# Minibinder swaps against a bacterial acetyltransferase

A tryptophan sits in the middle of this site on a bacterial acetyltransferase. It belongs to a helix lined with alanines and leucines, and arginines crowd the neighboring loops and strands.

Target sequence: MVGAAGIRAKRAVHLVFALKRAWYRLRYRRLTLGRDVEIRGRIRLRRGVRVSIGDRSRLNKLVRFAGPGEVRIGADCLLNATWIGTWTSVTVGDRCLLSDCELLDNDFHNLPPEQRHAPPGPATRAPIVLEENVWIGAHALVLKGVRVGRDSVVGAATVVRTDVPPGVVVVGNPQQTVKKFHD

Starting binder, 69 residues in three helices: MLELTDEQFELALKFFEEENKEDAEEEEEYQEDVSYTPEFKKRAEKLFKNGKKPSREEMVEFIEFLFSQ

A model of the two together, with the target as the first chain:
Amino acid sequence: MVGAAGIRAKRAVHLVFALKRAWYRLRYRRLTLGRDVEIRGRIRLRRGVRVSIGDRSRLNKLVRFAGPGEVRIGADCLLNATWIGTWTSVTVGDRCLLSDCELLDNDFHNLPPEQRHAPPGPATRAPIVLEENVWIGAHALVLKGVRVGRDSVVGAATVVRTDVPPGVVVVGNPQQTVKKFHD
Amino acid sequence: MLELTDEQFELALKFFEEENKEDAEEEEEYQEDVSYTPEFKKRAEKLFKNGKKPSREEMVEFIEFLFSQ
Repeated sequence: MVGAAGIRAKRAVHLVFALKRAWYRLRYRRLTLGRDVEIRGRIRLRRGVRVSIGDRSRLNKLVRFAGPGEVRIGADCLLNATWIGTWTSVTVGDRCLLSDCELLDNDFHNLPPEQRHAPPGPATRAPIVLEENVWIGAHALVLKGVRVGRDSVVGAATVVRTDVPPGVVVVGNPQQTVKKFHD
Repeated sequence: MLELTDEQFELALKFFEEENKEDAEEEEEYQEDVSYTPEFKKRAEKLFKNGKKPSREEMVEFIEFLFSQ
């Protein structure tokens, strides 16, 4: 049961959300916040990244964005301690749940041994897309060029290297489909 | 004039202390990522100048500045 102390705590937190939104809008010119975005912790933008966060999305703990690319977060998402590194783009659809995970759309280095120390080429990066209502579990890593289909779940600690069809659960490394919701 | 409860003051103080600490540690290398107007930068730096905690009045003044933008 919520008592008077609980009601006062809720009102105090609402003021803090409002001042955090005002603070970050002024601090980061490359950040766009939708209506009623709740920043319960802190955010950090680095290396020229452009970030938009859709209406009513909630960010917990330290959420980090880096790289010269673009991040688009849809409406009604929850990001908990998420790290997104982008050279091209990372797009997250509406109603996604990102739990202490990493999305990296680049390799940082060229894969071929004879080119490894040369400047990274275009093959080292490719966009990431999470369709709507995707759940990325704790400590999962989503790699460049991956599309995760709507309603799908990436299990904790999974490394996602290839596309995930809609409506499935994938786990492990290498990733394996272990459940289908809509068949 | 905005009135802060003790709880609101403590939450705001904790948040800005954490943000100020991060700015001080990374400012030189990552200034290009932040967009401070001269007025915003001046007020943000003043809030914790010389390691002193801001008074309630100073916090209210800063928060009112933020909301006016």

All structures and binding outcomes here were computed, and none was measured in an assay. A script chose the swaps, and each design was built on and compared with the best one so far, called the parent.

## Design 1: Phe16→Leu + Glu22→Gln + Glu45→Asp

This set was predicted to outperform the starting binder, and it became the parent. In the binder's first helix, the smaller Leu16 still touched target Trp23 but no longer Leu19. Neutral Gln22 gave up salt bridges to target Arg42 and Arg44 and simply rested against Arg44. Position 45, in the second helix, made no lasting contact either way. Although binder Phe40 newly reached target Arg27, the contacts did not readily explain the gain.

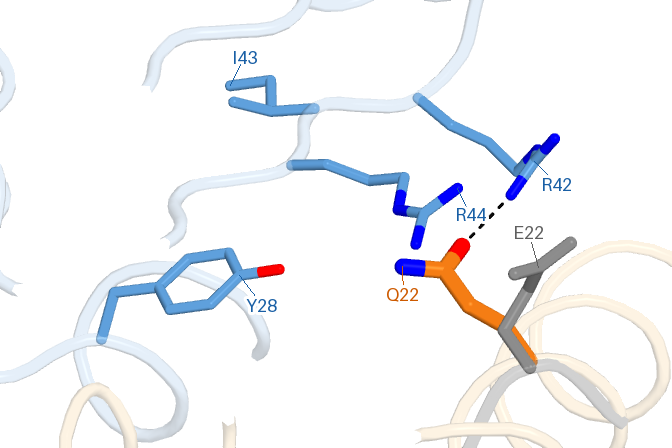
Glu22→Gln near target Arg42 and Arg44, with the old side chain in gray, the new one in orange and target residues in blue. The close-ups each come from a single predicted structure, whose polar contacts are dashed; a bond that most other predictions lack is treated as absent in the text.

## Design 2: Phe15→Val + Asp23→Glu + Asp33→Pro

These swaps impaired predicted binding and were dropped. The ring of binder Phe15 had spanned target Leu19, Lys20, Trp23 and Tyr24, whereas the short valine reached only Val16 and Lys20. In the binder's loop, Pro33 lost the aspartate's contacts with target Arg46 and Arg47, including a hydrogen bond to the Arg47 backbone. Binder Glu23 kept the salt bridge to target Arg27, making the other two swaps the likelier causes.

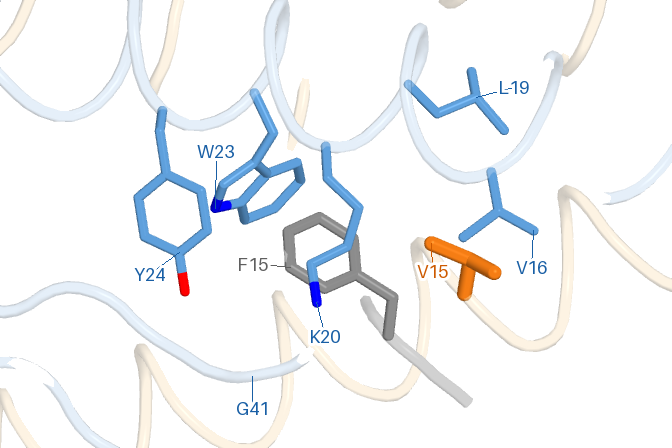
Phe15→Val with target Val16, Leu19, Lys20, Trp23 and Tyr24.

## Design 3: Glu18→Gln + Glu29→Asp + Leu66→Ala + Gln69→Asn

This combination likely made a much looser binder than the parent, according to the prediction. Leu66, in the binder's third helix, had lain against target Trp23, but alanine only grazed Leu19, Ala22 and Leu26. Binder position 18 stayed on target Arg42, position 69 stayed on Leu26, and position 29 remained out of contact. Lost nonpolar cover for the tryptophan was a plausible cause, though binder Glu26 also lost a salt bridge to target Arg27.

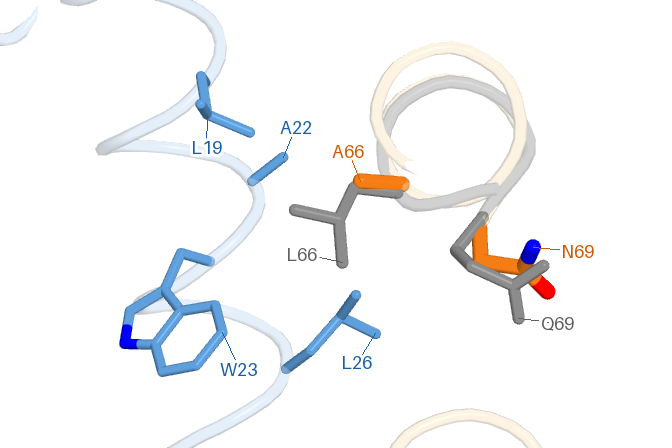
Leu66→Ala + Gln69→Asn with target Leu19, Ala22, Trp23 and Leu26.

## Design 4: Ala12→Ile + Gln22→Lys + Asp23→Glu

In the model, this set fell far behind the parent. Binder Lys22 left target Arg44 and placed its positive charge beside Arg42, where repulsion would be expected. Binder Ile12 met target Leu15 and Leu19 more fully than the small alanine had met the helix, but binder Leu66 shifted from Trp23 to Leu19. Binder Glu23 preserved the salt bridge to target Arg27. Either the charge or the displaced leucine could have been responsible.

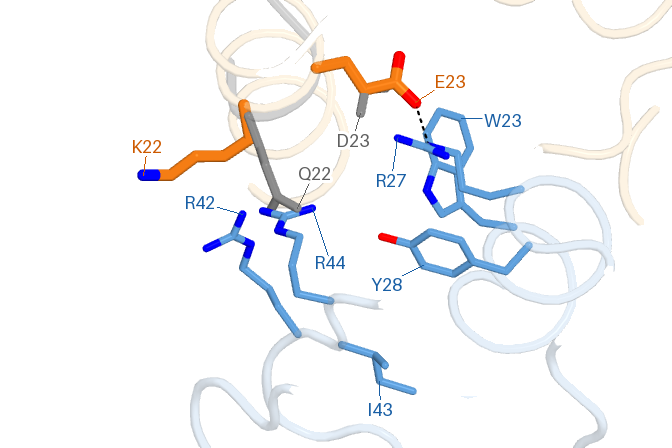
Gln22→Lys + Asp23→Glu with target Trp23, Arg27, Arg42 and Arg44.

## Design 5: Gln22→Ser + Tyr36→Glu + Phe67→Glu

These swaps sharply impaired predicted binding. The model could not place the binder reliably, so there were no new contacts to read. In the parent, Gln22 had touched target Arg44, Tyr36 had leaned on Arg27, and Phe67 had covered Leu15, Ala18, Leu19 and Ala22. A carboxylate is costly to bury against such a nonpolar patch, which may account for part of the loss.

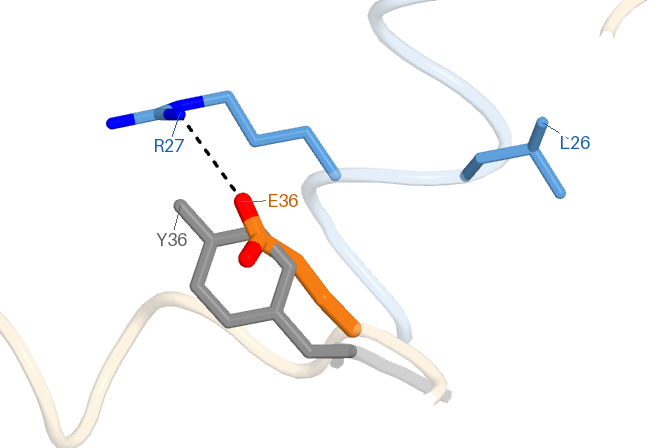
Tyr36→Glu with target Leu26 and Arg27.

## Design 6: Asp23→Asn + Ser35→Asp

This pair likely made a tighter binder, by the prediction, and became the parent. In the binder's loop, Ser35 had only rested against target Arg29. Asp35 formed a salt bridge with target Arg30, hydrogen-bonded to the Arg29 backbone and touched Tyr28. Binder Asn23 traded the salt bridge to target Arg27 for a hydrogen bond. An acid plausibly suited this arginine-rich loop, but neither swap was tested alone.

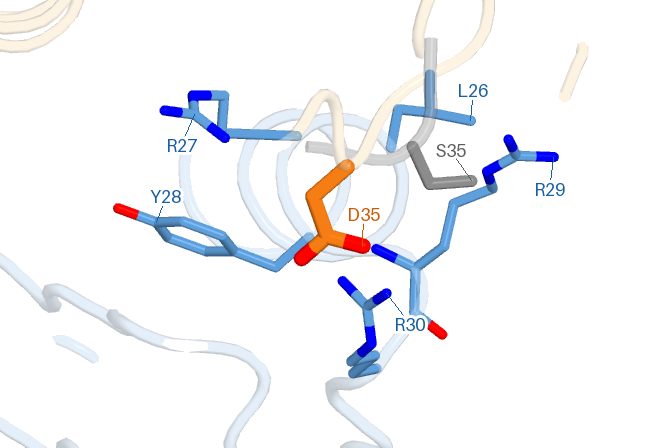
Ser35→Asp with target Arg27, Tyr28, Arg29 and Arg30.

## Design 7: Glu7→Arg + Leu11→Arg

These swaps roughly matched the parent in the prediction and were not kept. Early in the binder's first helix, Arg7 settled against target Ala12, which the glutamate had only brushed. Binder Arg11 kept the leucine's contact with target Val16 but lost Ala12. This edge of the interface seemed tolerant, perhaps because arginine's long stem can lie on a nonpolar surface while its charge stays in water.

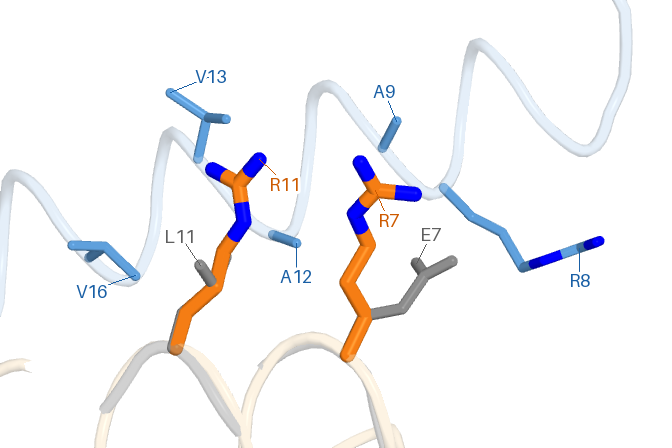
Leu11→Arg + Glu7→Arg with target Arg8, Ala9, Ala12 and Val16.

## Design 8: Gln22→Glu + Glu26→Asp + Glu28→Lys + Glu32→Asn

This set improved predicted binding and became the parent. Binder position 22 regained its original charge, adding salt bridges with target Arg44 and Arg46. The shorter Asp26 paired with target Arg27 and Arg46, where glutamate had paired with Arg44 and Arg46. Binder Asp35 also gained a bridge to Arg27. Position 28 stayed off the target, and position 32 lost a glancing contact with Arg46. The gain may have come from spreading acids better among the arginines.

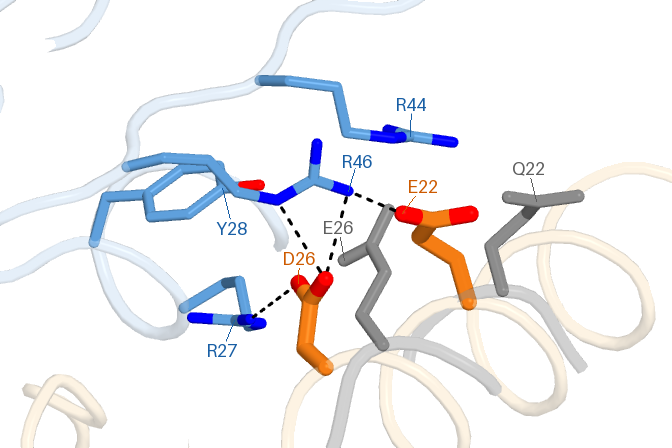
Glu26→Asp + Gln22→Glu with target Arg27, Arg44 and Arg46.

## Design 9: Leu16→Phe + Asn23→Asp + Asp35→Ser + Asp45→Glu

These returns to the starting residues likely made a much looser binder than the parent, as modelled. Binder Ser35 still hydrogen-bonded to the target's loop but could not keep the salt bridges to Arg27 and Arg30. Binder Asp23 regained its bridge to Arg27 while Asp26 lost its own. Position 16 touched target Leu19 and Trp23 with either side chain, and position 45 touched nothing. The result supported the earlier swaps as a group, with Asp35 a plausible contributor.

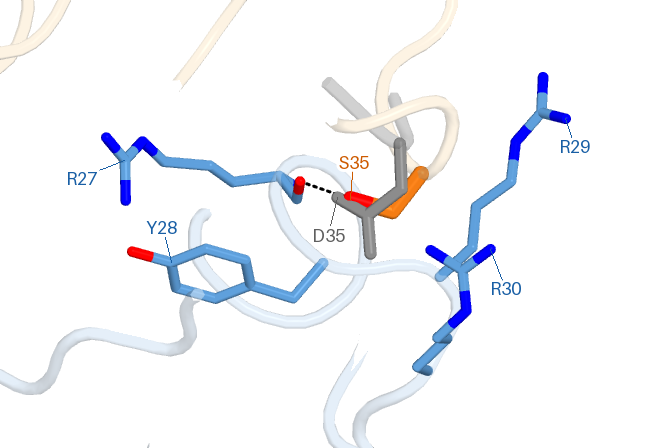
Asp35→Ser with target Arg27, Tyr28, Arg29 and Arg30.

## Design 10: Glu7→Phe + Gln8→Leu

This pair was predicted to underperform the parent. The new side chains met the same target residues as the old, Ala12 from position 7 and both Ala12 and Leu15 from position 8. Further along the binder's helix, Leu11 lost target Ala12, Leu16 lost Leu19, and Glu19 lost its hydrogen bond to Trp23. The extra nonpolar bulk found no new partners and may have nudged the helix.

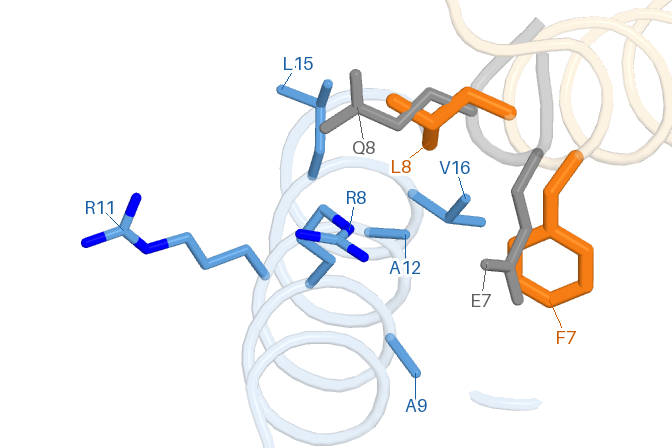
Gln8→Leu + Glu7→Phe with target Ala12 and Leu15.

## Design 11: Leu11→Tyr + Phe15→Tyr + Asp26→Tyr + Gln69→Val

These swaps greatly weakened predicted binding. Binder Tyr15 lost the phenylalanine's contacts with target Trp23 and Tyr24, shifting toward Val16. Binder Tyr26 lay among the arginines and hydrogen-bonded to the target's Leu45 backbone, but gave up the salt bridges to Arg27 and Arg46. Binder Tyr11 added target Val13, and Val69 stayed on Leu26. The added contacts apparently did not make up for the lost ring packing and charge pairing.

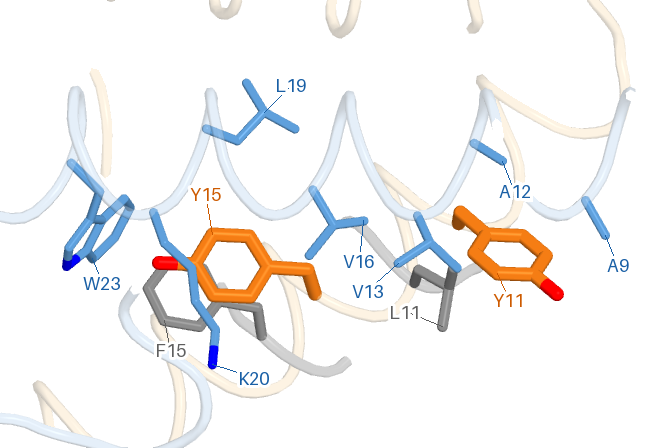
Phe15→Tyr + Leu11→Tyr with target Ala12, Val13, Val16, Leu19, Lys20 and Trp23.

## Design 12: Glu19→Asp + Glu22→Lys + Phe65→Gln

The prediction made this a much looser binder than the parent. Binder Lys22 lost the salt bridges to target Arg44 and Arg46 and again sat beside Arg42. Binder Asp19 kept the hydrogen bonds to target Trp23 and Tyr24, exchanging a bridge to Arg44 for bridges to Arg27 and Arg42. Binder Gln65 lost the ring's faint contact with target Leu26. As in design 4, a lysine among arginines was a likely liability.

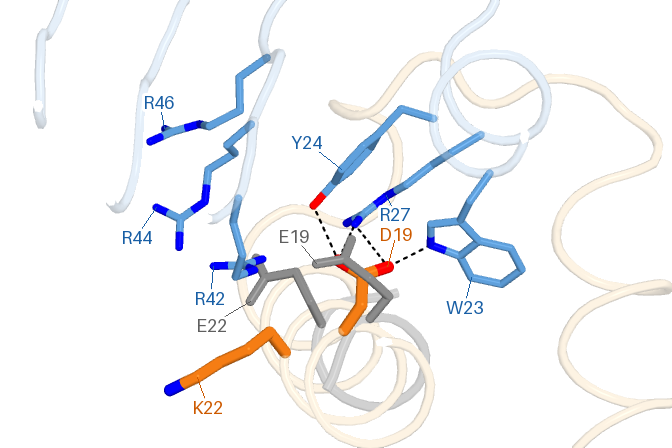
Glu19→Asp + Glu22→Lys with target Trp23, Tyr24, Arg27, Arg42, Arg44 and Arg46.

## Design 13: Glu22→Ser + Phe40→Tyr

This pair ranked far below the parent in predicted binding. Binder Ser22 offered target Arg44 a hydrogen bond in place of the salt bridges to Arg44 and Arg46. In the second helix, Tyr40 touched target Trp23, Leu26 and Arg27 just as phenylalanine had, but nearby binder Ala44 lost Trp23. Neutral glutamine had served at position 22 earlier, so serine's short reach or the tyrosine's hydroxyl may have mattered alongside the lost charge.

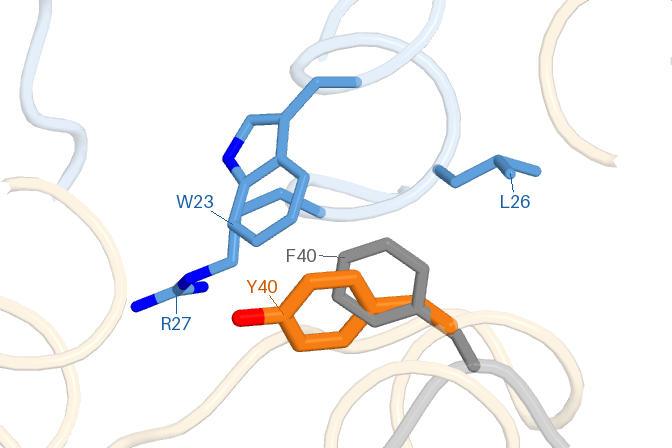
Phe40→Tyr with target Trp23, Leu26 and Arg27.

## Design 14: Tyr36→Asp + Phe67→Met

These swaps badly impaired predicted binding. Binder Met67 kept target Ala18 and Leu19 but left Leu15 and Ala22 without the cover of the broad ring. Binder Asp36 added a salt bridge to target Arg27, which the tyrosine had only leaned on, while its neighbor Asp35 lost its bridge to that arginine. The new acid thus seemed to replace an existing interaction, leaving little to offset the loss of both rings.

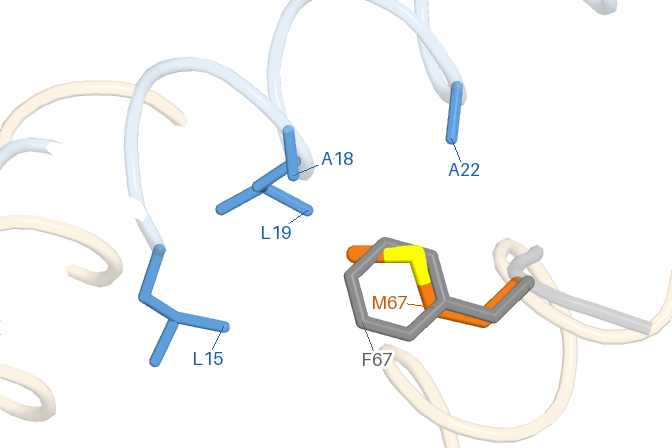
Phe67→Met with target Leu15, Ala18, Leu19 and Ala22.

## Design 15: Asp35→Arg + Phe62→Ala + Leu66→Met

This set likely loosened binding a great deal, according to the model. Binder Arg35 brought a positive charge to a positive loop, lost the salt bridges to target Arg27 and Arg30, and only skimmed Tyr28 and Arg29. In the third helix, Ala62 could not reach target Trp23 as phenylalanine had. Binder Met66 kept Trp23 and added Leu19 and Leu26, evidently without making up the difference.

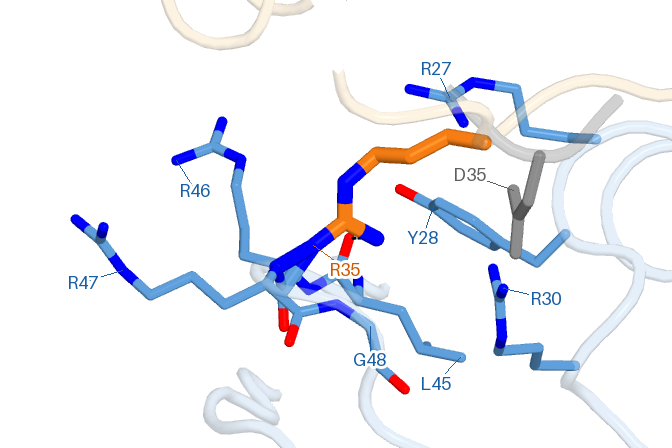
Asp35→Arg with target Arg27, Tyr28 and Arg30.

## Design 16: Asp35→Asn + Leu66→Met

This pair was also predicted to trail the parent by a wide margin. Asparagine is nearly the shape of aspartate but uncharged, and binder Asn35 only brushed the target from Leu26 to Arg30, losing the salt bridges and backbone hydrogen bond. Binder Met66 again spread beyond target Trp23, while binder Leu16 lost Leu19. The missing charge was the likelier cause, but the methionine could not be cleared, having also been present in design 15.

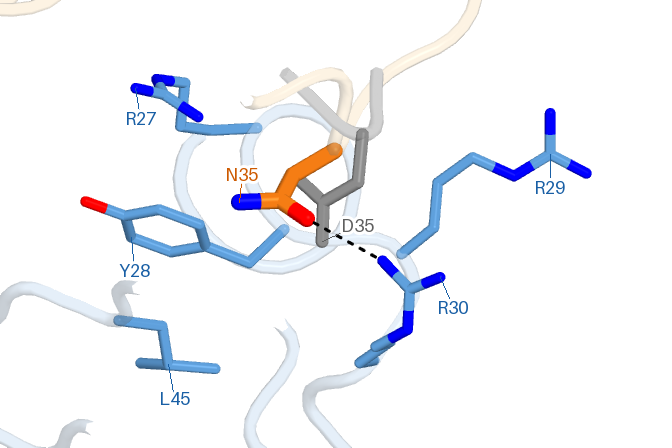
Asp35→Asn with target Arg27, Tyr28, Arg29 and Arg30.

## Design 17: Glu19→Asn + Asp26→Phe + Asp33→Glu + Asp35→Glu

These swaps cut predicted binding steeply. Binder Asn19 lost the hydrogen bond to target Trp23 and the salt bridge to Arg44, and Phe26 lay against Arg44 and Arg46 with no charge to pair. Binder Glu33 lost the hydrogen bonds to the target's Arg47 and Gly48 backbone. Binder Glu35 bridged to target Arg29 and Arg30 but lost Arg27 and the backbone pairing with Arg29. The two lengthened acids suggested that reach mattered as well as charge.

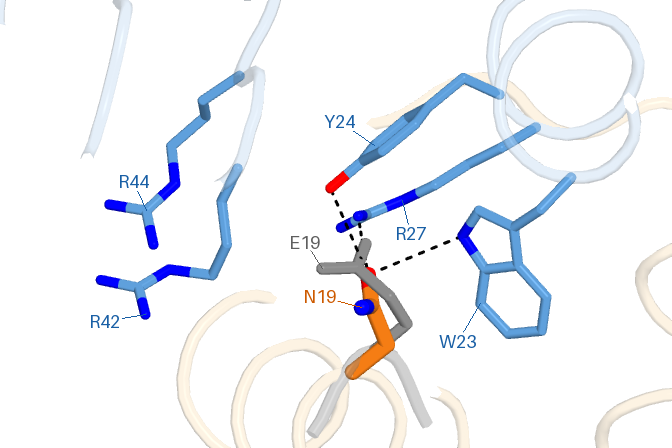
Glu19→Asn with target Trp23, Tyr24, Arg27, Arg42 and Arg44.

## Design 18: Asp35→Val + Tyr36→Glu + Phe62→Asp + Phe67→Met

This set likely made a far looser binder, and the model gave no trustworthy arrangement of the complex. The swaps removed the binder acid that had held target Arg27 and Arg30, along with the rings that had met Arg27, Trp23 and the patch around Leu19. With no new contacts to inspect, the loss could not be assigned to any one of them.

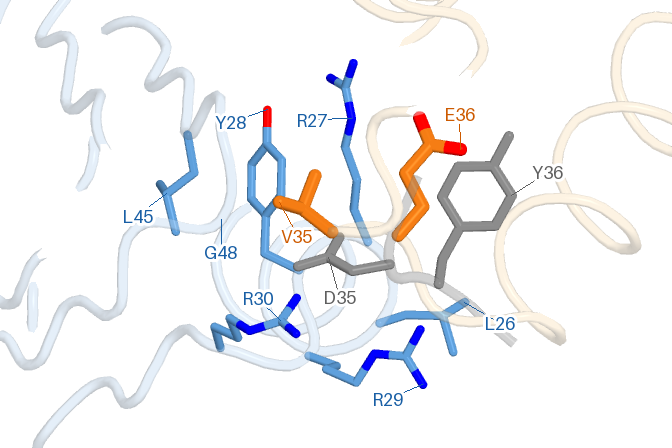
Asp35→Val + Tyr36→Glu with target Leu26, Arg27, Tyr28, Arg29 and Arg30.

## The final binder

Design 8 was the best overall, with a confidently modelled interface and far better predicted binding than the start. It carried Phe16→Leu + Asp23→Asn + Glu26→Asp + Glu28→Lys + Glu32→Asn + Ser35→Asp + Glu45→Asp, with position 22 back at glutamate.

Final sequence: MLELTDEQFELALKFLEEENKENAEDEKEYQNDVDYTPEFKKRADKLFKNGKKPSREEMVEFIEFLFSQ

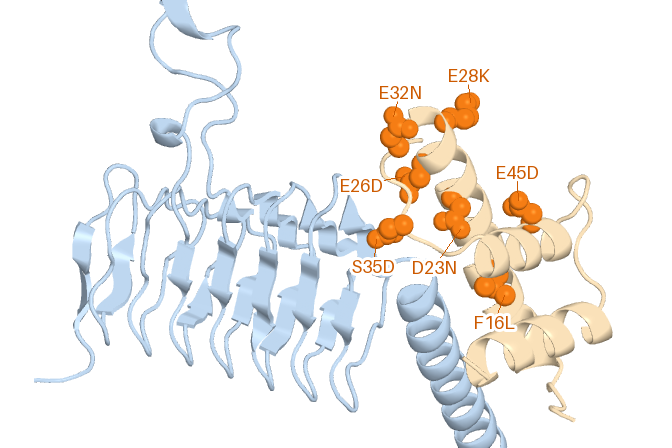
The whole final complex, with the target in pale blue, the binder in pale orange and side chains that differ from the start as orange spheres.

## What this target wants from a binder

Swaps always came in groups, so preferences at single positions remain inferences. The predictions favored nonpolar cover around target Trp23, supplied by binder Phe15, Leu16, Phe40, Phe62 and Leu66, with binder Glu19 hydrogen-bonding to Trp23 and Tyr24. They also favored broad rings at binder Phe67, over target Leu15, Ala18, Leu19 and Ala22, and at binder Tyr36, against Arg27.

Toward the target's arginines, the predictions favored acids of suitable length: binder Glu22 for Arg44 and Arg46, Asp26 for Arg27 and Arg46, Asp35 for Arg27 and Arg30, and Asp33 for the backbone of Arg47 and Gly48. Not every position needed a charge, since neutral Asn23 served beside target Arg27, and binder positions 7 and 11 tolerated arginine.

The predictions disfavored designs with a positive charge at binder position 22 or 35, any tested replacement for Asp35, or a ring in place of Asp26. They likewise disfavored designs that shrank the side chains around target Trp23 or added polar groups to that nonpolar cover.